Side-chain swaps in a minibinder against Mpv17

The target is the mitochondrial inner membrane protein Mpv17 from Gastropoda.

Target sequence: MVTRLWQGYSRLLKTYPLRTMAFTTGTIMTAGDCISQLAIERKGLQQYDLKRSSRFLVLGFCFFGPMMRGWYLTLDKLYAGKKFAAIKMMATDQLCMSPFFLSTFLTVMGLLKGETIQEIKNKFQKEFLPLLFTSYKIWPLAQLINFYVLPLQHRVLFVNCVALGWNTYLAWVTERKQ

Starting binder sequence: SPENAATLRALIGFFEAVAALMDDDASEEEKEEAVRRARDALDDAIDAASDDPELQFPLRFLKAAVEYFRNN

Predicted complex (target, then binder):
Amino acid sequence: MVTRLWQGYSRLLKTYPLRTMAFTTGTIMTAGDCISQLAIERKGLQQYDLKRSSRFLVLGFCFFGPMMRGWYLTLDKLYAGKKFAAIKMMATDQLCMSPFFLSTFLTVMGLLKGETIQEIKNKFQKEFLPLLFTSYKIWPLAQLINFYVLPLQHRVLFVNCVALGWNTYLAWVTERKQ
Amino acid sequence: SPENAATLRALIGFFEAVAALMDDDASEEEKEEAVRRARDALDDAIDAASDDPELQFPLRFLKAAVEYFRNN
Repeated sequence: MVTRLWQGYSRLLKTYPLRTMAFTTGTIMTAGDCISQLAIERKGLQQYDLKRSSRFLVLGFCFFGPMMRGWYLTLDKLYAGKKFAAIKMMATDQLCMSPFFLSTFLTVMGLLKGETIQEIKNKFQKEFLPLLFTSYKIWPLAQLINFYVLPLQHRVLFVNCVALGWNTYLAWVTERKQ
Repeated sequence: SPENAATLRALIGFFEAVAALMDDDASEEEKEEAVRRARDALDDAIDAASDDPELQFPLRFLKAAVEYFRNN
């Protein structure tokens, strides 16, 4: 089962790189929001906020999917043929993707909600660094487990599970009122 | 509620259209029909949300995304 899903996903990624990444990112972010609303915030189905989920879908599908595609193409271009290219790409991704992701998330999500520039700035001041530090705790550890513990056929599933949990946390923290 | 039902149909239609556009085995007619269903459902949800910009903007982005992938 897992091996066939990985082979199917890899084929789609080669055939339709942008569509596959957009679909994957959109699905994970929407599912994370769904889990946040139903499991963590304990909303009933009548209280479920479809507007919120649609914003996460747009953010994942329309913004982060293309952004990640462009990011990894840029990393490939910067380090192609260079000495220690794989290590340099991994280090750059781990250090730079999280600030880029969180900045885009807070800005675009705020704009989709119709927030003023000042409200978006206030969210940056309150949420950016705590979320960034949390991201820096989670993703390096997850990648160590992924590459040193897991066989190749399970690595995509593991990373997607971590991403789902991360996006659930992100939805909960940024949409709660504290 | 009618607005939530229209929105849910639009989101389901969106996922179905993108899945069809990613399916190598789907005929061009199947892809066009899926895109049309998604466009119609999104337009219905956009009309139902005419006084709600927080819902209008995401729905319009999803509509634009469907159109982009159909044309590419």

All structures and binding effects here are model predictions, so experiments might show something different.

The first mutant combines V18T and A26L. Binder V18, in helix 1, rests against target F23 and F61, while A26 lies in a loop without a stable target contact. Predicted affinity is higher. T18 keeps both aromatic partners, L26 finds none, and binder A19 and F69 now reach target F23 and A22, respectively. Threonine's valine-like shape probably preserves the fit, but neither swap can be credited alone. This mutant becomes the parent, the design on which swaps are made until another improves on it.

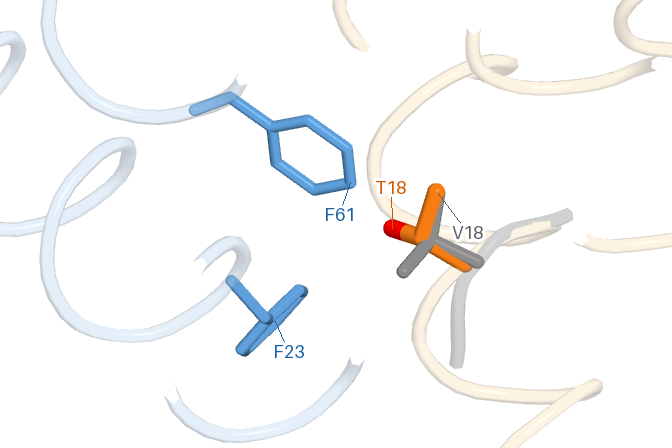
V18T beside target F23 and F61, with the old side chain gray, the new one orange and target residues blue. These views use one predicted model apiece and draw its polar contacts as dashes; a bond that most other predictions lack is treated as absent in the text.

D24E lengthens a binder loop residue that forms a salt bridge with target R11 and a hydrogen bond to target Y16. Predicted affinity is about the same, so the parent stays. Glutamate retains the salt bridge but drops the hydrogen bond, suggesting that this bond contributes little.

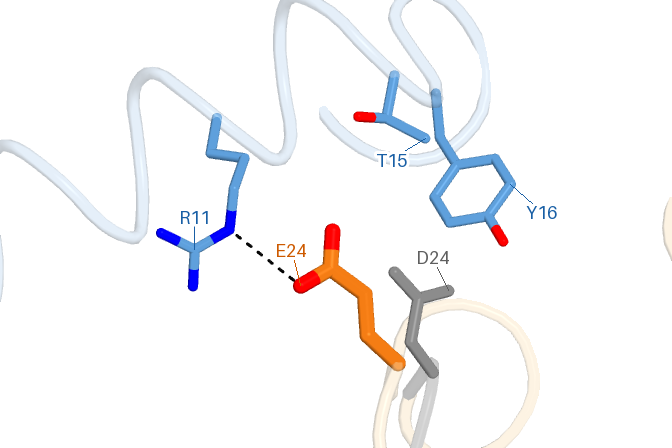
D24E with target R11, T15 and Y16.

M22D changes a methionine in binder helix 1 that nestles among target Y16, R19, T20 and F23. The mutant has much lower predicted affinity and cannot be placed reliably on the target. A short, charged aspartate is probably a poor substitute for a flexible, nonpolar chain against these aromatic rings.

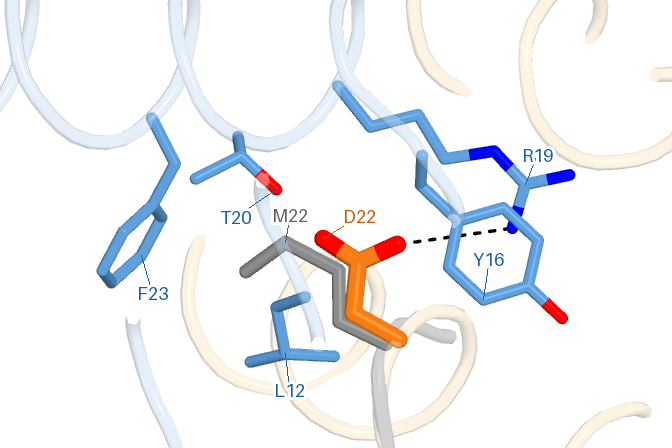
M22D with target L12, Y16, R19, T20 and F23.

M22G removes that same side chain, and is paired with F69L in helix 3, where the binder's ring meets target L18, R19, A22 and F61. Predicted affinity is far lower, and no dependable binding arrangement emerges. Both swaps take away nonpolar surface around target R19, a plausible cause, though their effects cannot be separated.

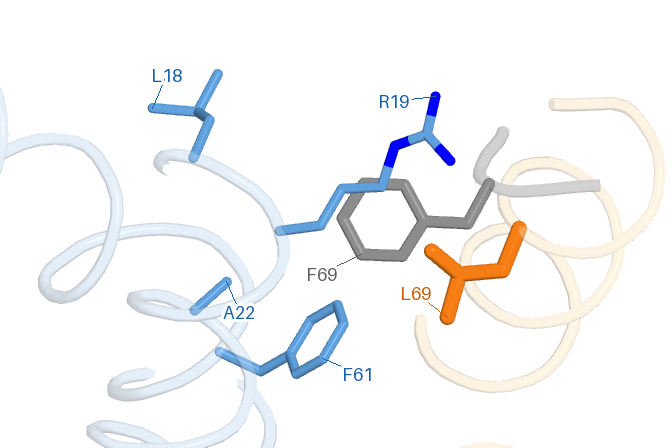
F69L with target L18, R19, A22 and F61.

In binder helix 3, E54Y replaces a glutamate that lies against target K113. The result is much lower predicted affinity, with the binder's position left uncertain. An acid probably suits this positively charged neighborhood better than a bulky, neutral ring; in the starting design, E54 also forms a salt bridge with target R55.

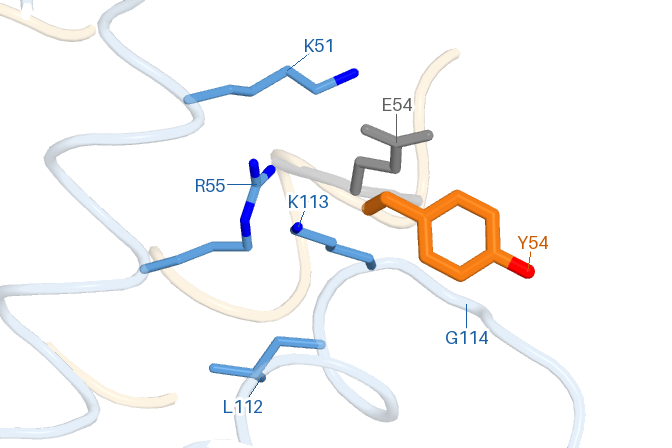
E54Y with target K51, R55, L112, K113 and G114.

The next mutant carries A19Y and D52I. Binder A19, in helix 1, touches target F23, and loop residue D52 leans on target K51 and forms a salt bridge with it. Predicted affinity is far lower than the parent's, and the modelled complex is too uncertain to read. Tyrosine may crowd F23, and isoleucine cannot pair with lysine's charge; either could be responsible.

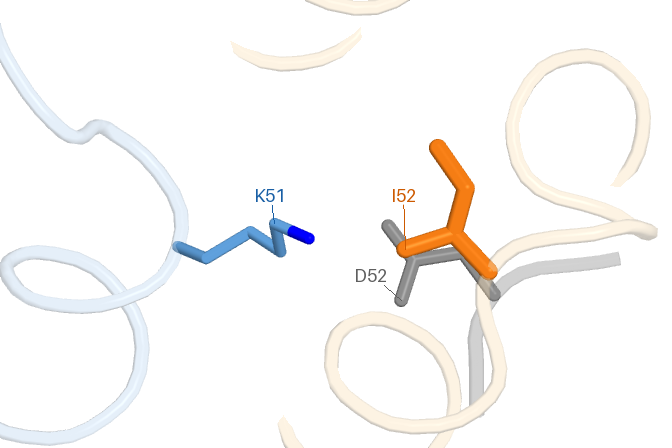
D52I with target K51, the mutant overlaid on the parent's pose.

D52P changes only the binder aspartate that pairs with target K51. Here too predicted affinity is much lower, with no well-defined placement. Proline may distort the loop, but it also shares isoleucine's lack of charge, so a lost salt bridge would fit both results.

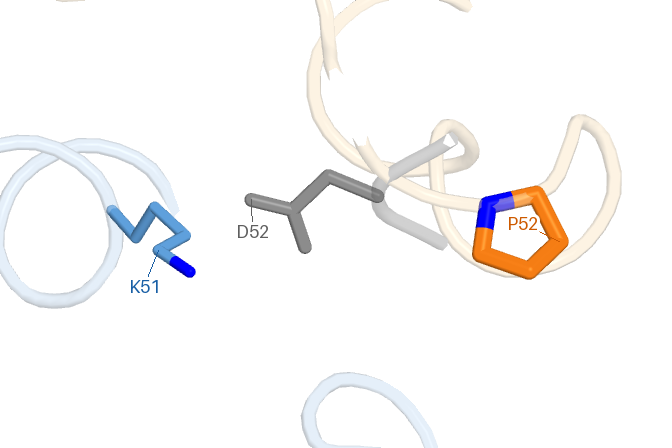
D52P with target K51, the mutant overlaid on the parent's pose.

E3Q turns an acid into a neutral amide early in binder helix 1, at a position with no lasting target contact. Predicted affinity comes out higher, and this mutant becomes the parent. Q3 has no regular partner either, so the contacts do not explain the gain.

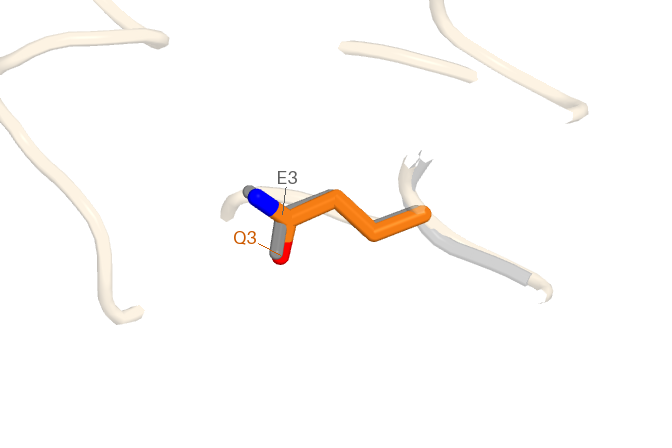
E3Q, with no target residue near enough to draw.

M22H and P58I come together. Binder M22 sits among target Y16, R19, T20 and F23, while binder P58, in helix 3, touches target S54. For this pair, predicted affinity is far lower, and no trustworthy complex results. Histidine is more polar and rigid than methionine and may fit poorly, though isoleucine could also disturb the packing at S54.

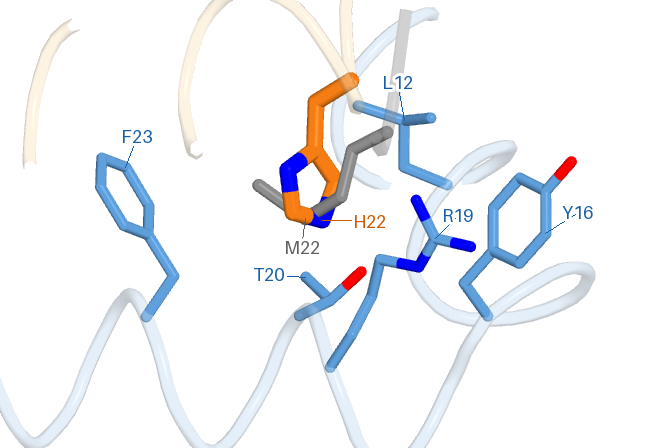
M22H with target L12, Y16, R19, T20 and F23.

F57L swaps a ring in binder helix 3 that only grazes target L112. The mutant's predicted affinity is higher, making it the new parent. The leucine settles against L112, and binder P58 gains contact with target R55. The smaller side chain likely lets this stretch of helix fit more snugly.

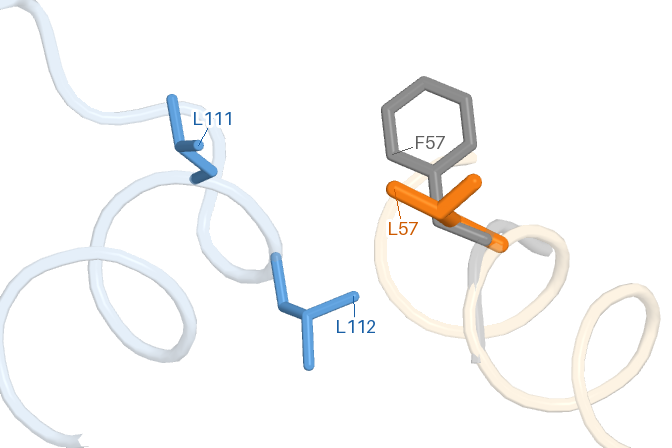
F57L with target L111 and L112.

F14I alters a residue in binder helix 1 that spans target L57 and F61. Predicted affinity is lower. Of those partners, isoleucine reaches only F61. Binder L11 and F15 pick up contacts, but binder A19 and P58 part from target F23 and R55, and binder F69 loses its backbone hydrogen bond to target R19. The shorter side chain seems to shift the wider interface.

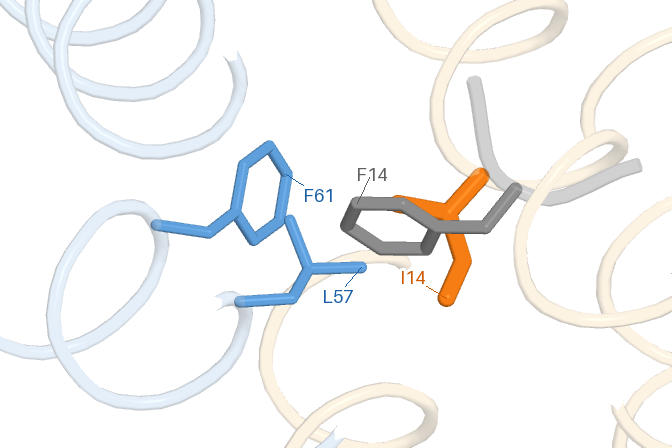
F14I with target L57 and F61.

L8F enlarges a leucine in binder helix 1 that touches target L50. Predicted affinity is essentially unchanged, and the parent keeps leucine. Phenylalanine meets the same target residue, so its extra surface apparently finds little more to cover.

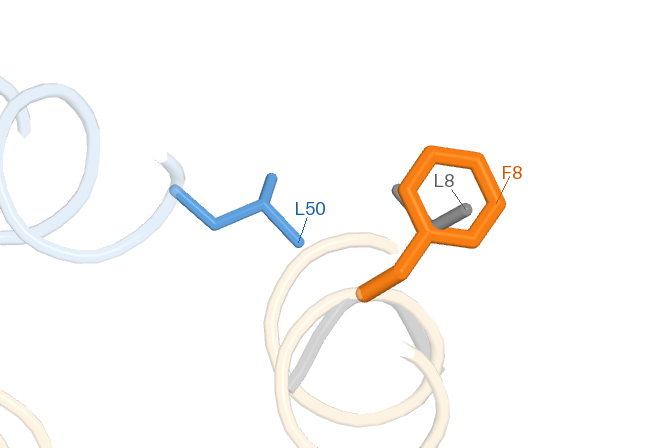
L8F with target L50.

D24N removes the charge from the binder loop aspartate, which in the current parent hydrogen-bonds to target Y16. This leaves predicted affinity about level, and the swap is not carried forward. Asparagine makes the same bond, suggesting that the charge is dispensable here.

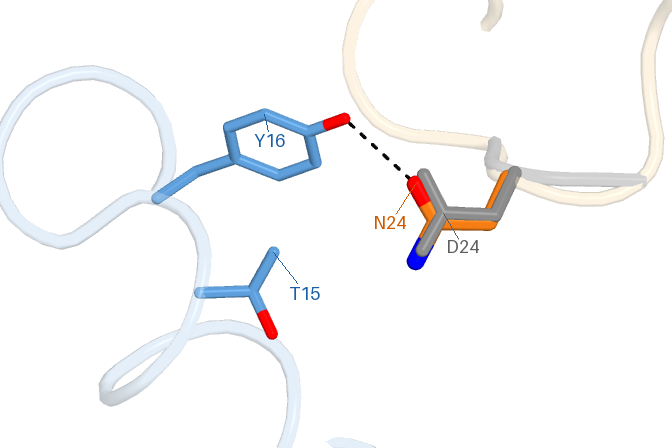
D24N with target T15 and Y16.

M22D is now made on the current parent, whose methionine still contacts target Y16, R19, T20 and F23. Predicted affinity is much lower. The aspartate touches target L12 and forms a salt bridge with R19, but gives up Y16, T20 and F23. Binder D24 and F69 also lose their hydrogen bonds, and F69 leaves target A22. The new charge pair apparently cannot repay the lost packing.

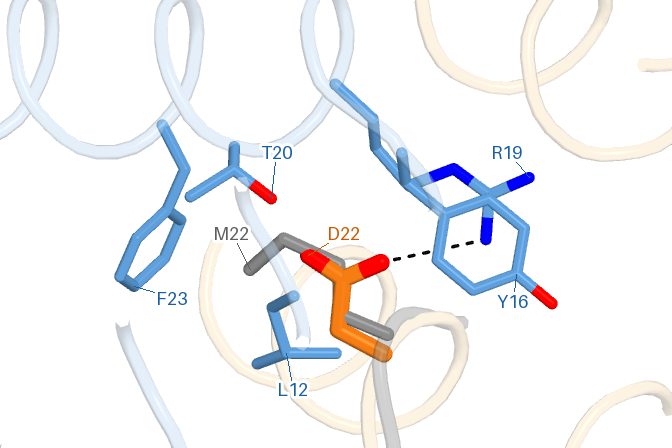
M22D with target L12, Y16, R19, T20 and F23.

L62I reshapes a leucine in binder helix 3 that lies against target L57 and V58. The swap gives lower predicted affinity. Isoleucine keeps both partners, yet binder A19 and P58 lose touch with target F23 and R55. Branching closer to the backbone may nudge the helices away from their preferred fit.

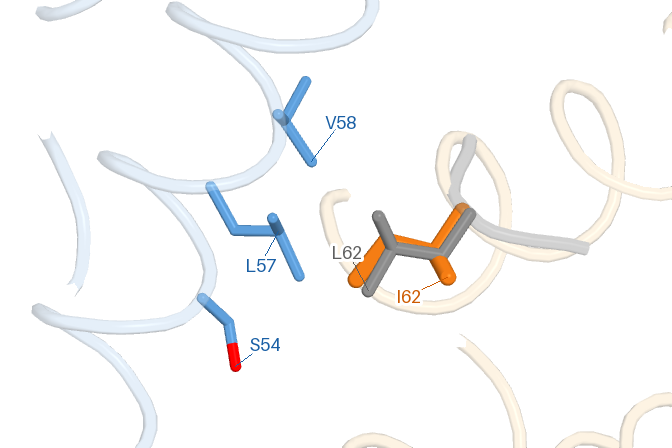
L62I with target S54, L57 and V58.

F14S puts a small, polar residue in place of the binder ring that covers target L57 and F61. Predicted affinity is lower than the parent's. Serine makes no persistent contact. Binder L11 and F15 gain neighbors, while binder N4, P58 and L62 separate from target L50, R55 and V58, respectively. As with isoleucine, nearby residues seem unable to make up fully for the missing ring.

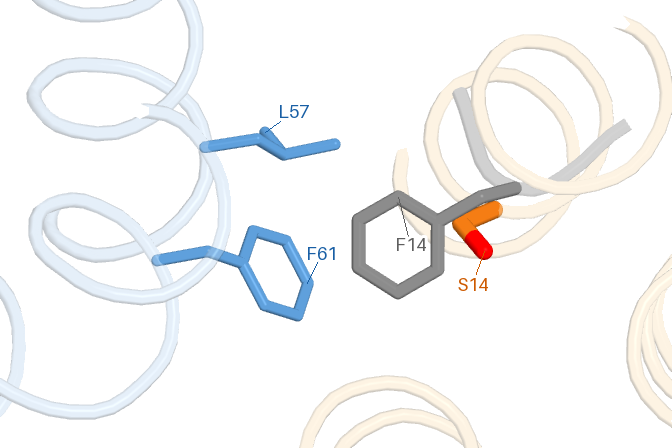
F14S with target L57 and F61.

The best design overall carries E3Q, V18T, A26L and F57L. Its predicted affinity is much higher than the starting binder's, and its interface is modelled with confidence.

Final binder sequence: SPQNAATLRALIGFFEATAALMDDDLSEEEKEEAVRRARDALDDAIDAASDDPELQLPLRFLKAAVEYFRNN

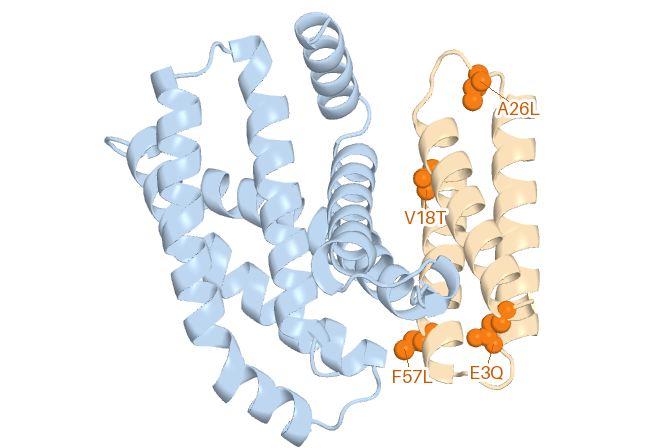
The final complex, with the target pale blue, the binder pale orange and side chains that differ from the start as orange spheres.

For this target, the predictions favor broad nonpolar packing with acidic residues at one edge. Binder helix 1 does best with methionine at 22, against target Y16, R19, T20 and F23, and phenylalanine at 14, across target L57 and F61. A compact threonine fits at 18, though it is tested only alongside A26L. In helix 3, leucine is preferred to phenylalanine at 57 and to isoleucine at 62. Binder F15, F61 and F69 also contact the target widely, but none is tested alone. Binder D52 and E54 are best kept acidic, near target K51, R55 and K113.

The predictions leave room for conservative swaps at binder positions 8 and 24, and prefer glutamine to glutamate at 3 for reasons the contacts do not reveal. They argue against shrinking F14, removing the acid at 52 or 54, or making position 22 small or polar, even when that offers a new salt bridge.